Editing a minibinder against a MIP18 family-like protein

The target was a MIP18 family-like domain-containing protein from Verrucomicrobiota.

Target sequence: MAQNSSASSKRDINAVLAAHDKELLAIPDVVGVSVGVLEDGRTACLKVMLARKNPETERKIPNLLEGYPVVVELTGEIRPMSP

Starting binder: SKKRVEVSLDLPLEALTSPTVTVEISVNVDGRTYSQTVTLFRKDLDIDEKKGIARARFILLVEVD

Computed backbone of the complex, before any changes:
């Protein structure tokens, strides 16, 4: 029996995030990662959150992971709150 | 050292009056509170109209002492 495997189908984006989150978070200035959607409102993407704009960091971030676009977003640093 | 923190956020749909919404996220790690302001885009949220909420999920890297 032939299994019609959709080999062009991508792994679920949440699984892709989980598989790559540690490597992305290891890049300097990366403070977070999440799932998002491109400007067309339909294309799922991975979002990499940066503490600051840094060309060296941006070069280390892949443009694509398992077929999903990777988008960079400037969010700032996480700081402790003193009560 | 750095700690990986998964964050889930629910927003009421009434808060989504523009294409973006800015939220302050606070996480507690080992008794210490860390905060970050995040700008969320409506298009990135998981909308549940039946429950009247929008969900966002993040994995944050928090520098702890």
């Amino acid at each position: 029996m032939a299994q019609n495997s959709s080999a062009s189908s991508k792994r679920d984006i949440n699984a892709v995030l989980a598989a790559h989150d540690k490597e992305l978070l290891a890049i300097p200035d990366v403070v977070g990662v999440s799932v998002g959607v491109l400007e067309d409102g339909r294309t799922a993407c991975l979002k990499v959150m940066l503490a600051r704009k840094n060309p060296e960091t941006e070069r280390k971030i892949p443009n694509l992971l398992e077929g999903y676009p990777v988008v960079v977003e400037l969010t700032g640093e996480i700081r402790p709150m003193s009560p | 050292s750095k700690k990986r923190v998964e964050v889930s956020l629910d927003l009421p749909l009434e808060a989504l009056t523009s294409p973006t919404v800015t939220v302050e996220i606070s996480v507690n790690v080992d008794g210490r509170t860390y905060s970050q302001t995040v700008t969320l885009f409506r298009k990135d949220l998981d909308i549940d109209e039946k429950k009247g909420i929008a969900r966002a999920r993040f994995i944050l890297l928090v520098e702890v002492d």

Every structure and binding outcome here was predicted by computation, not measured.

The first mutant, arginine in place of the binder's Lys43, was predicted to bind better. Both loop residues hydrogen-bonded to the backbone of target Val37, but arginine also lay against target Leu38 and Glu39, and new contacts appeared along the binder's third strand. That broader fit probably outweighed the nearby positive charge of target Lys47. This mutant became the current lead.

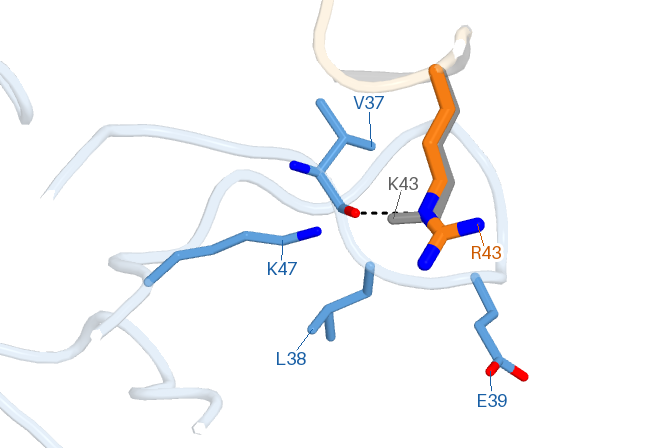
Arginine (orange) in place of Lys43 (gray), with target Val37, Leu38, Glu39 and Lys47 in blue. The close-ups each come from a single predicted structure, whose polar contacts are dashed; only those that persist from model to model count as bonds in the text.

Isoleucine in place of Tyr34 with phenylalanine in place of Ser35 was predicted to be neutral, and neither was kept. These third-strand positions lost their hold on target Arg79, Pro80 and Met81, and the strand's backbone hydrogen bonds to that loop disappeared. The contacts did not explain why this cost so little.

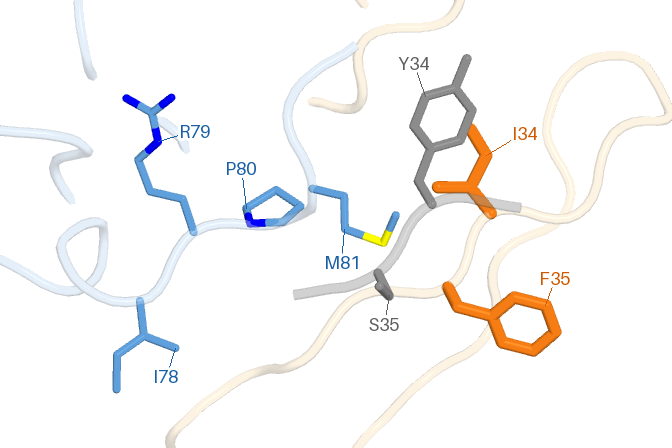
Isoleucine in place of Tyr34 and phenylalanine in place of Ser35, with target Ile78 through Met81.

Asparagine in place of Leu61 with proline in place of Glu63 was computed to be strongly favorable. On the binder's fifth strand, Asn61 preserved leucine's contacts with target Leu25 and Val31 and added hydrogen bonds to the backbone of target Leu25 and Val30. Pro63 rested against target Ile78, whereas glutamate had found no lasting partner. Either the amide's bonds or the nonpolar ring could have driven the gain. Both joined the current lead.

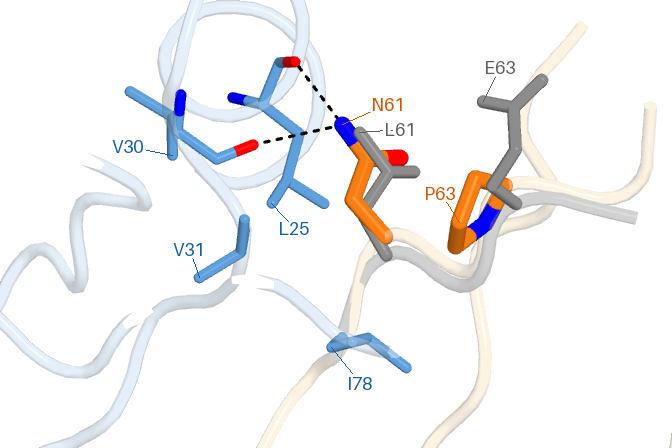
Asparagine in place of Leu61 and proline in place of Glu63, with target Leu25, Val30, Val31 and Ile78.

With lysine in place of Arg4 and serine in place of Thr33, the binder was predicted to bind far worse. Arg4, on the first strand, had formed a salt bridge with Asp21 and leaned on Leu25 in the target's helix, while Thr33 had paired with the backbone of target Met81. The mutant could not be placed reliably, so any weakening of those particular contacts remained an inference.

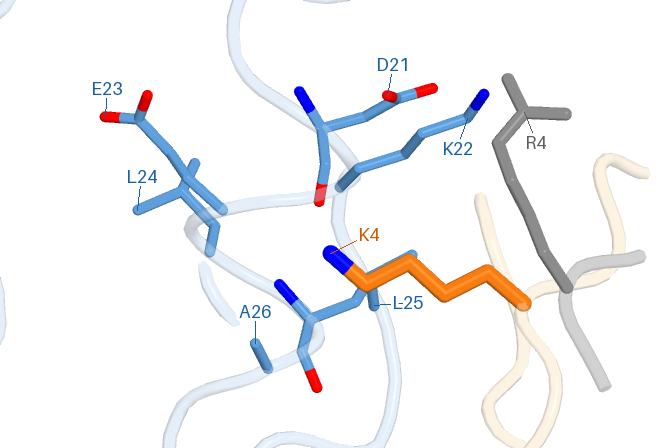
Lysine in place of Arg4, overlaid on the earlier pose, with target Asp21 through Ala26.

Threonine in place of Glu24 with methionine in place of Phe58 was predicted to be strongly deleterious. Binder position 24 lost only a glancing contact with target Met81. Phe58 had sat against target Met49, whereas methionine merely brushed it and target Val33 and Ser34. A rigid ring may cover that strand surface better, though neither edit was tested alone.

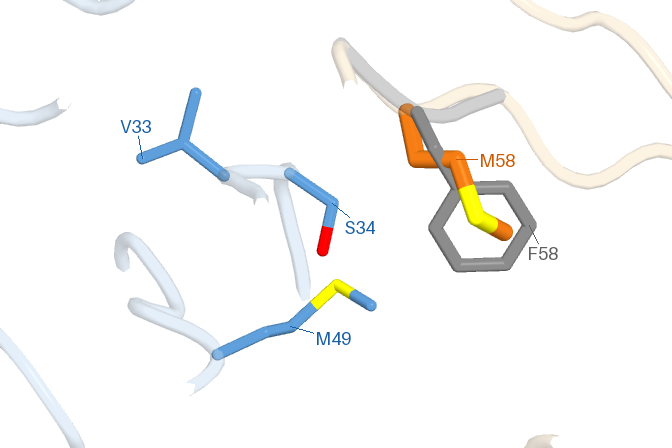
Methionine in place of Phe58, with target Val33, Ser34 and Met49.

Asparagine in place of Asp44 with threonine in place of Asn61 was computed to be highly unfavorable, and no dependable complex emerged. In the binder's loop, Asp44 had bonded to the backbone of target Val37 and formed a salt bridge with target Lys47. A neutral amide cannot supply that bridge, and threonine may have been too short to reproduce the hydrogen bonds of Asn61.

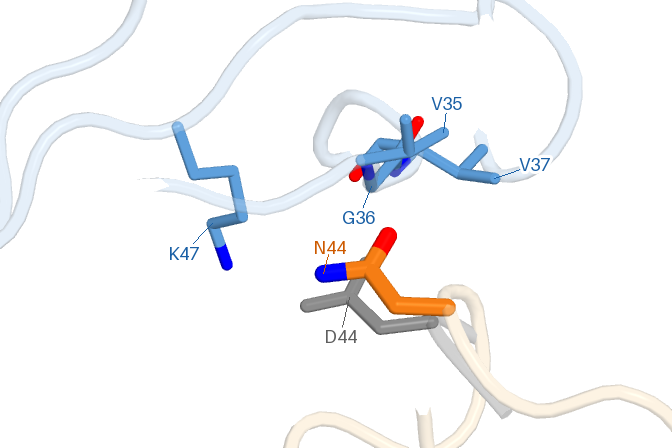
Asparagine in place of Asp44, overlaid on the earlier pose, with target Gly36, Val37 and Lys47.

A mutant with lysine in place of both Arg43 and Asn61 was predicted to bind worse. Lys43 kept its hydrogen bond but no longer lay along target Val37, Leu38 and Glu39. Lys61 retained asparagine's contacts and even bonded to the backbone of target Ile27. Undoing the earlier arginine gain was a plausible cause, although Lys61 may have contributed.

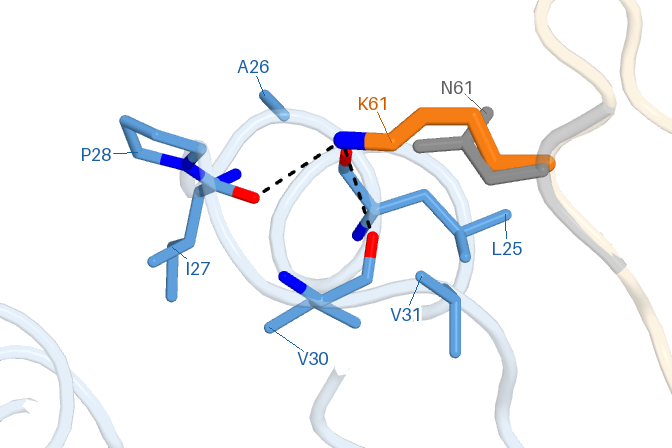
Lysine in place of Asn61, with target Leu25, Ile27, Val30 and Val31.

Isoleucine in place of Thr33 with aspartate in place of Asn61 was predicted to be severely deleterious, leaving the binder's position uncertain. Aspartate resembles asparagine in shape, but its charged side chain cannot donate hydrogen bonds, so it may have suited the target's backbone carbonyls around Leu25 and Val30 poorly. The effect of isoleucine near target Met81 could not be separated.

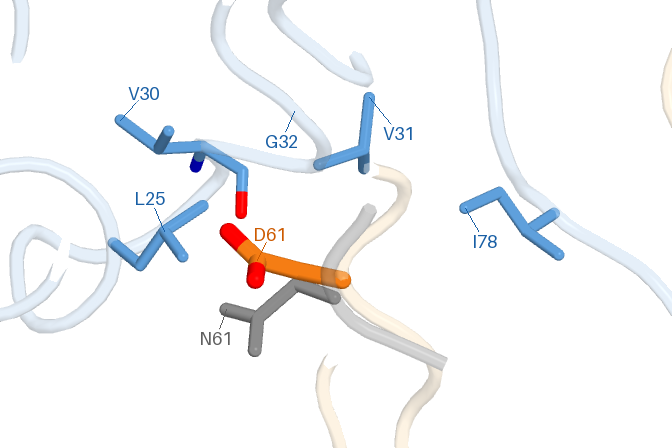
Aspartate in place of Asn61, overlaid on the earlier pose, with target Leu25, Val30 and Val31.

For proline in place of Tyr34 with arginine in place of Phe58, predicted binding was far worse, with no trustworthy arrangement of the chains. The edits removed one ring from beside target Arg79 and Pro80 and another from target Met49. Proline may have disrupted the third strand, and arginine would have brought charge to a nonpolar contact.

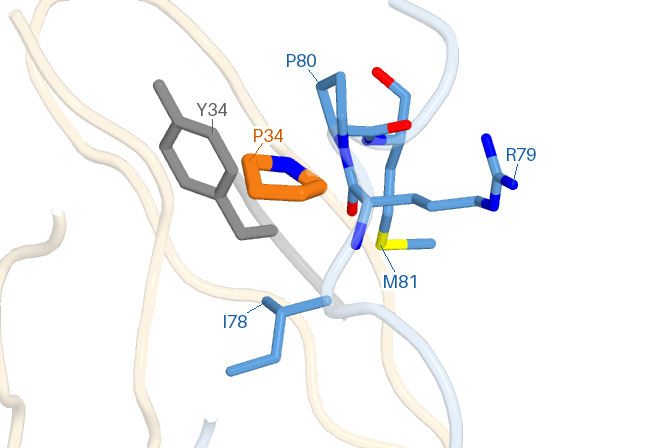
Proline in place of Tyr34, overlaid on the earlier pose, with target Ile78 through Met81.

Methionine in place of Thr33 with histidine in place of Arg43 was computed to be strongly unfavorable. Met33 kept threonine's interactions with target Met81. His43 still bonded to target Val37 and met Glu39, but lost arginine's close fit against target Val37 and Leu38. Shorter reach may have mattered, though these modest changes did not fully explain so large a drop.

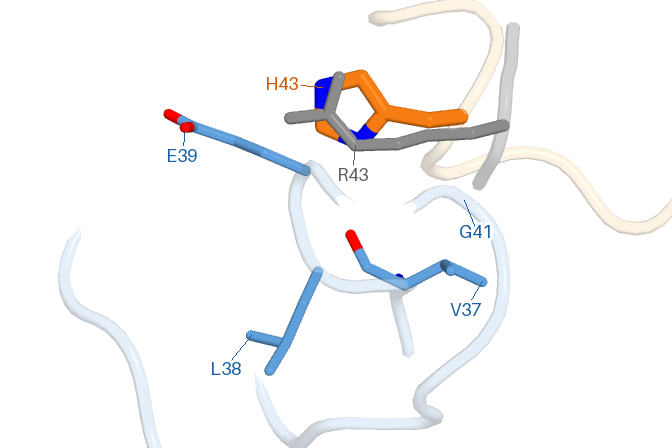
Histidine in place of Arg43, with target Val37, Leu38 and Glu39.

Leucine in place of Lys2 was predicted to bind far worse. This first-strand lysine had only grazed target Val30, yet the mutant had no reliable placement on the target. The contacts offered no explanation.

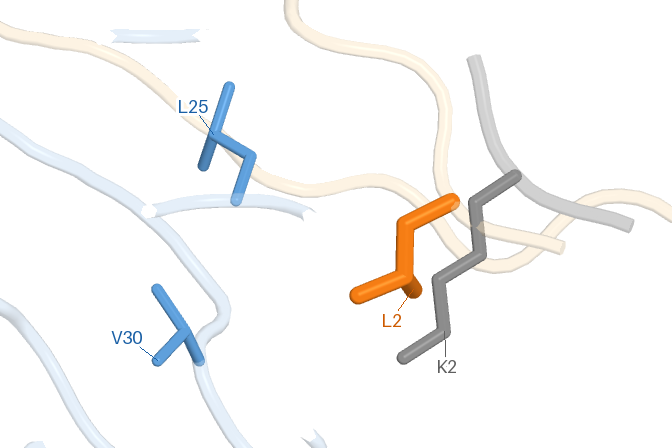
Leucine in place of Lys2, overlaid on the earlier pose, with target Leu25 and Val30.

Tyrosine in place of Phe41 with methionine in place of Leu60 was predicted to be deleterious. Either ring at binder position 41 only skimmed target Lys47 and Glu73. Leu60 had nestled against target Met49 and Ile78, but methionine made just faint contact with target Val31 and Gly32. Losing the branched side chain's fit seemed the likelier cause.

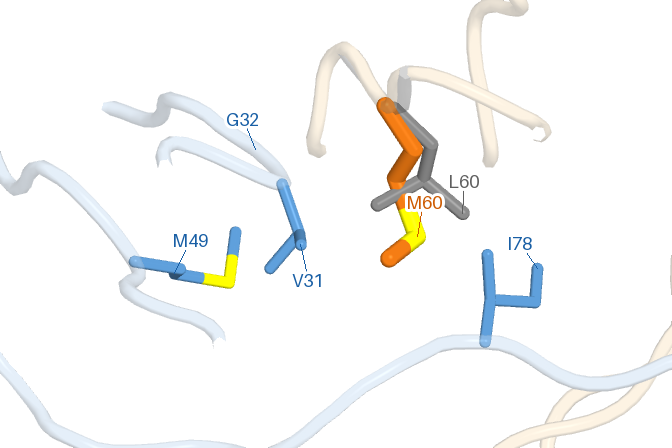
Methionine in place of Leu60, with target Val31, Gly32, Met49 and Ile78.

Aspartate in place of Tyr34 was computed to be highly unfavorable. Contact with target Arg79 and Pro80 vanished, and binder Arg32 and Thr33 let go of target Pro80 and Met81. The neutral mutant containing Ile34 had shed similar contacts, so their loss was not a sufficient explanation. Aspartate's charge or weak strand-forming tendency may have made the difference.

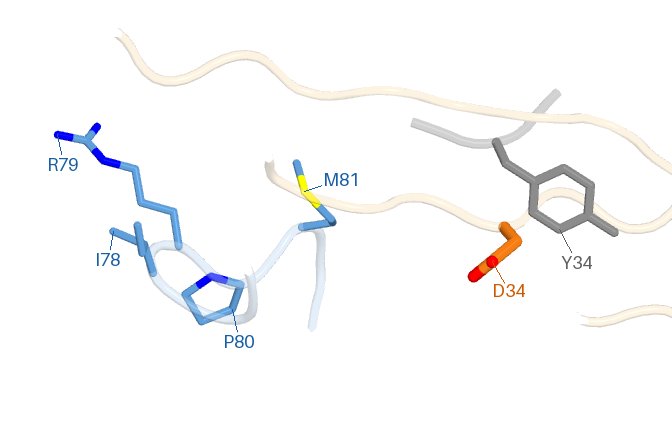
Aspartate in place of Tyr34, with target Ile78 through Met81.

With aspartate in place of Arg43 and valine in place of Ile59, the mutant was predicted to bind much worse. Asp43 scarcely reached target Val37, and its charge probably suited target Glu39 poorly. The smaller Val59 kept its backbone pairing with target Val33 but traded target Leu17 for Leu25. Binder Glu6 also came near target Asp21, a possible repulsion.

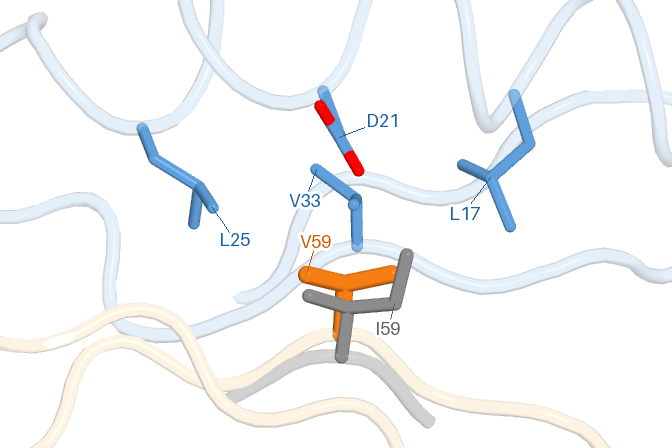
Valine in place of Ile59, with target Leu17, Asp21, Leu25 and Val33.

Leucine in place of Gln36 with aspartate in place of Arg57 was predicted to be strongly beneficial. On the third strand, Gln36 had hydrogen-bonded to target Thr75 and Gly76 while touching Ile78. Leucine gave up those bonds and settled against target Thr75 and Ile78, suggesting that this patch preferred nonpolar cover. Binder position 57 only brushed target Ser34 before and after, but its charge reversal may also have helped. Both edits entered the current lead.

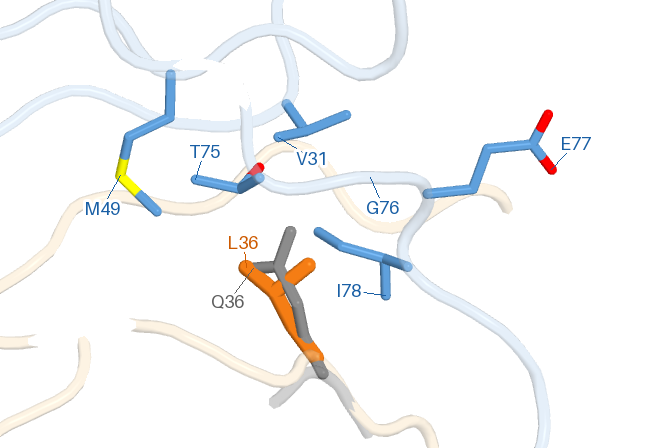
Leucine in place of Gln36, with target Thr75, Gly76 and Ile78.

Tyrosine in place of Ile59 with isoleucine in place of Asn61 was computed to be unfavorable. Tyr59 kept the same target partners. Ile61 held the backbone pairing with target Val31 but could not make asparagine's side-chain hydrogen bonds, and binder Leu36 lost contact with target Thr75. Those losses, or tyrosine's bulk, may have been responsible.

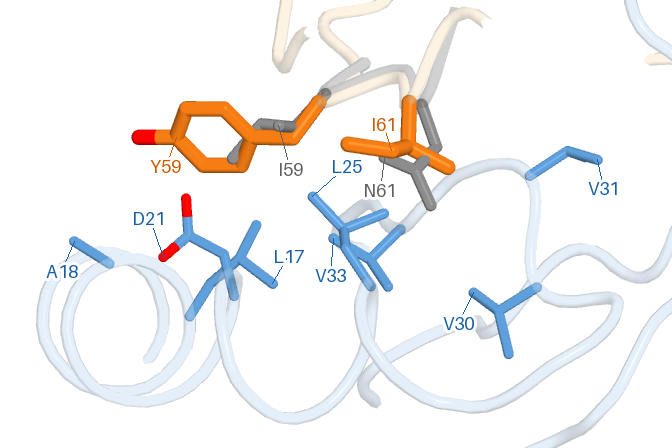
Tyrosine in place of Ile59 and isoleucine in place of Asn61, with target Leu17, Asp21, Leu25, Val30, Val31 and Val33.

The best design overall carried Leu36, Arg43, Asp57, Asn61 and Pro63. It was predicted to bind far better than the starting binder, with a confidently modelled interface.

Final binder: SKKRVEVSLDLPLEALTSPTVTVEISVNVDGRTYSLTVTLFRRDLDIDEKKGIARADFILNVPVD

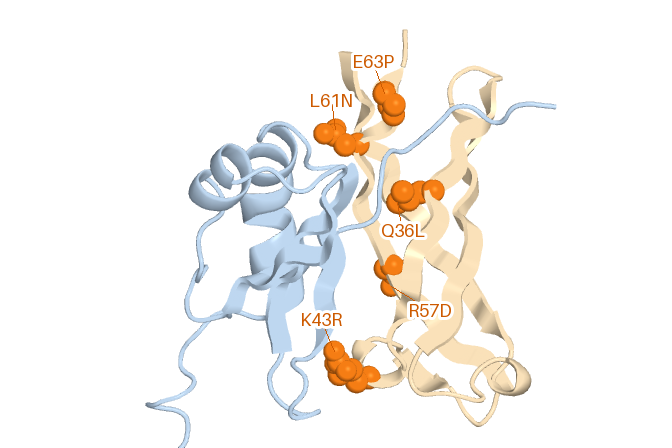
The final complex, with the target pale blue, the binder pale orange and side chains that differ from the start as orange spheres.

The predictions favored a binder that paired backbones with two stretches of the target: binder Ile59 and Asn61 with target Val33 and Val31, and binder Thr33 and Ser35 with target Met81 and Arg79. They favored nonpolar side chains over target Met49 and Ile78, supplied by binder Leu36, Phe58, Leu60 and Pro63, and a neutral hydrogen-bond donor at binder position 61. The preferred designs also had long Arg43 along the target's Val37 to Glu39, and kept salt bridges from binder Arg4 and Asp44 to target Asp21 and Lys47.

On the binder, the predictions argued against aspartate or proline at 34, shorter residues at 43, leucine at 2, and replacing Phe58, Leu60, Asn61 or either salt-bridging residue. Only Arg43, Leu2 and Asp34 were tested as single edits, so the other preferences were inferred from pairs.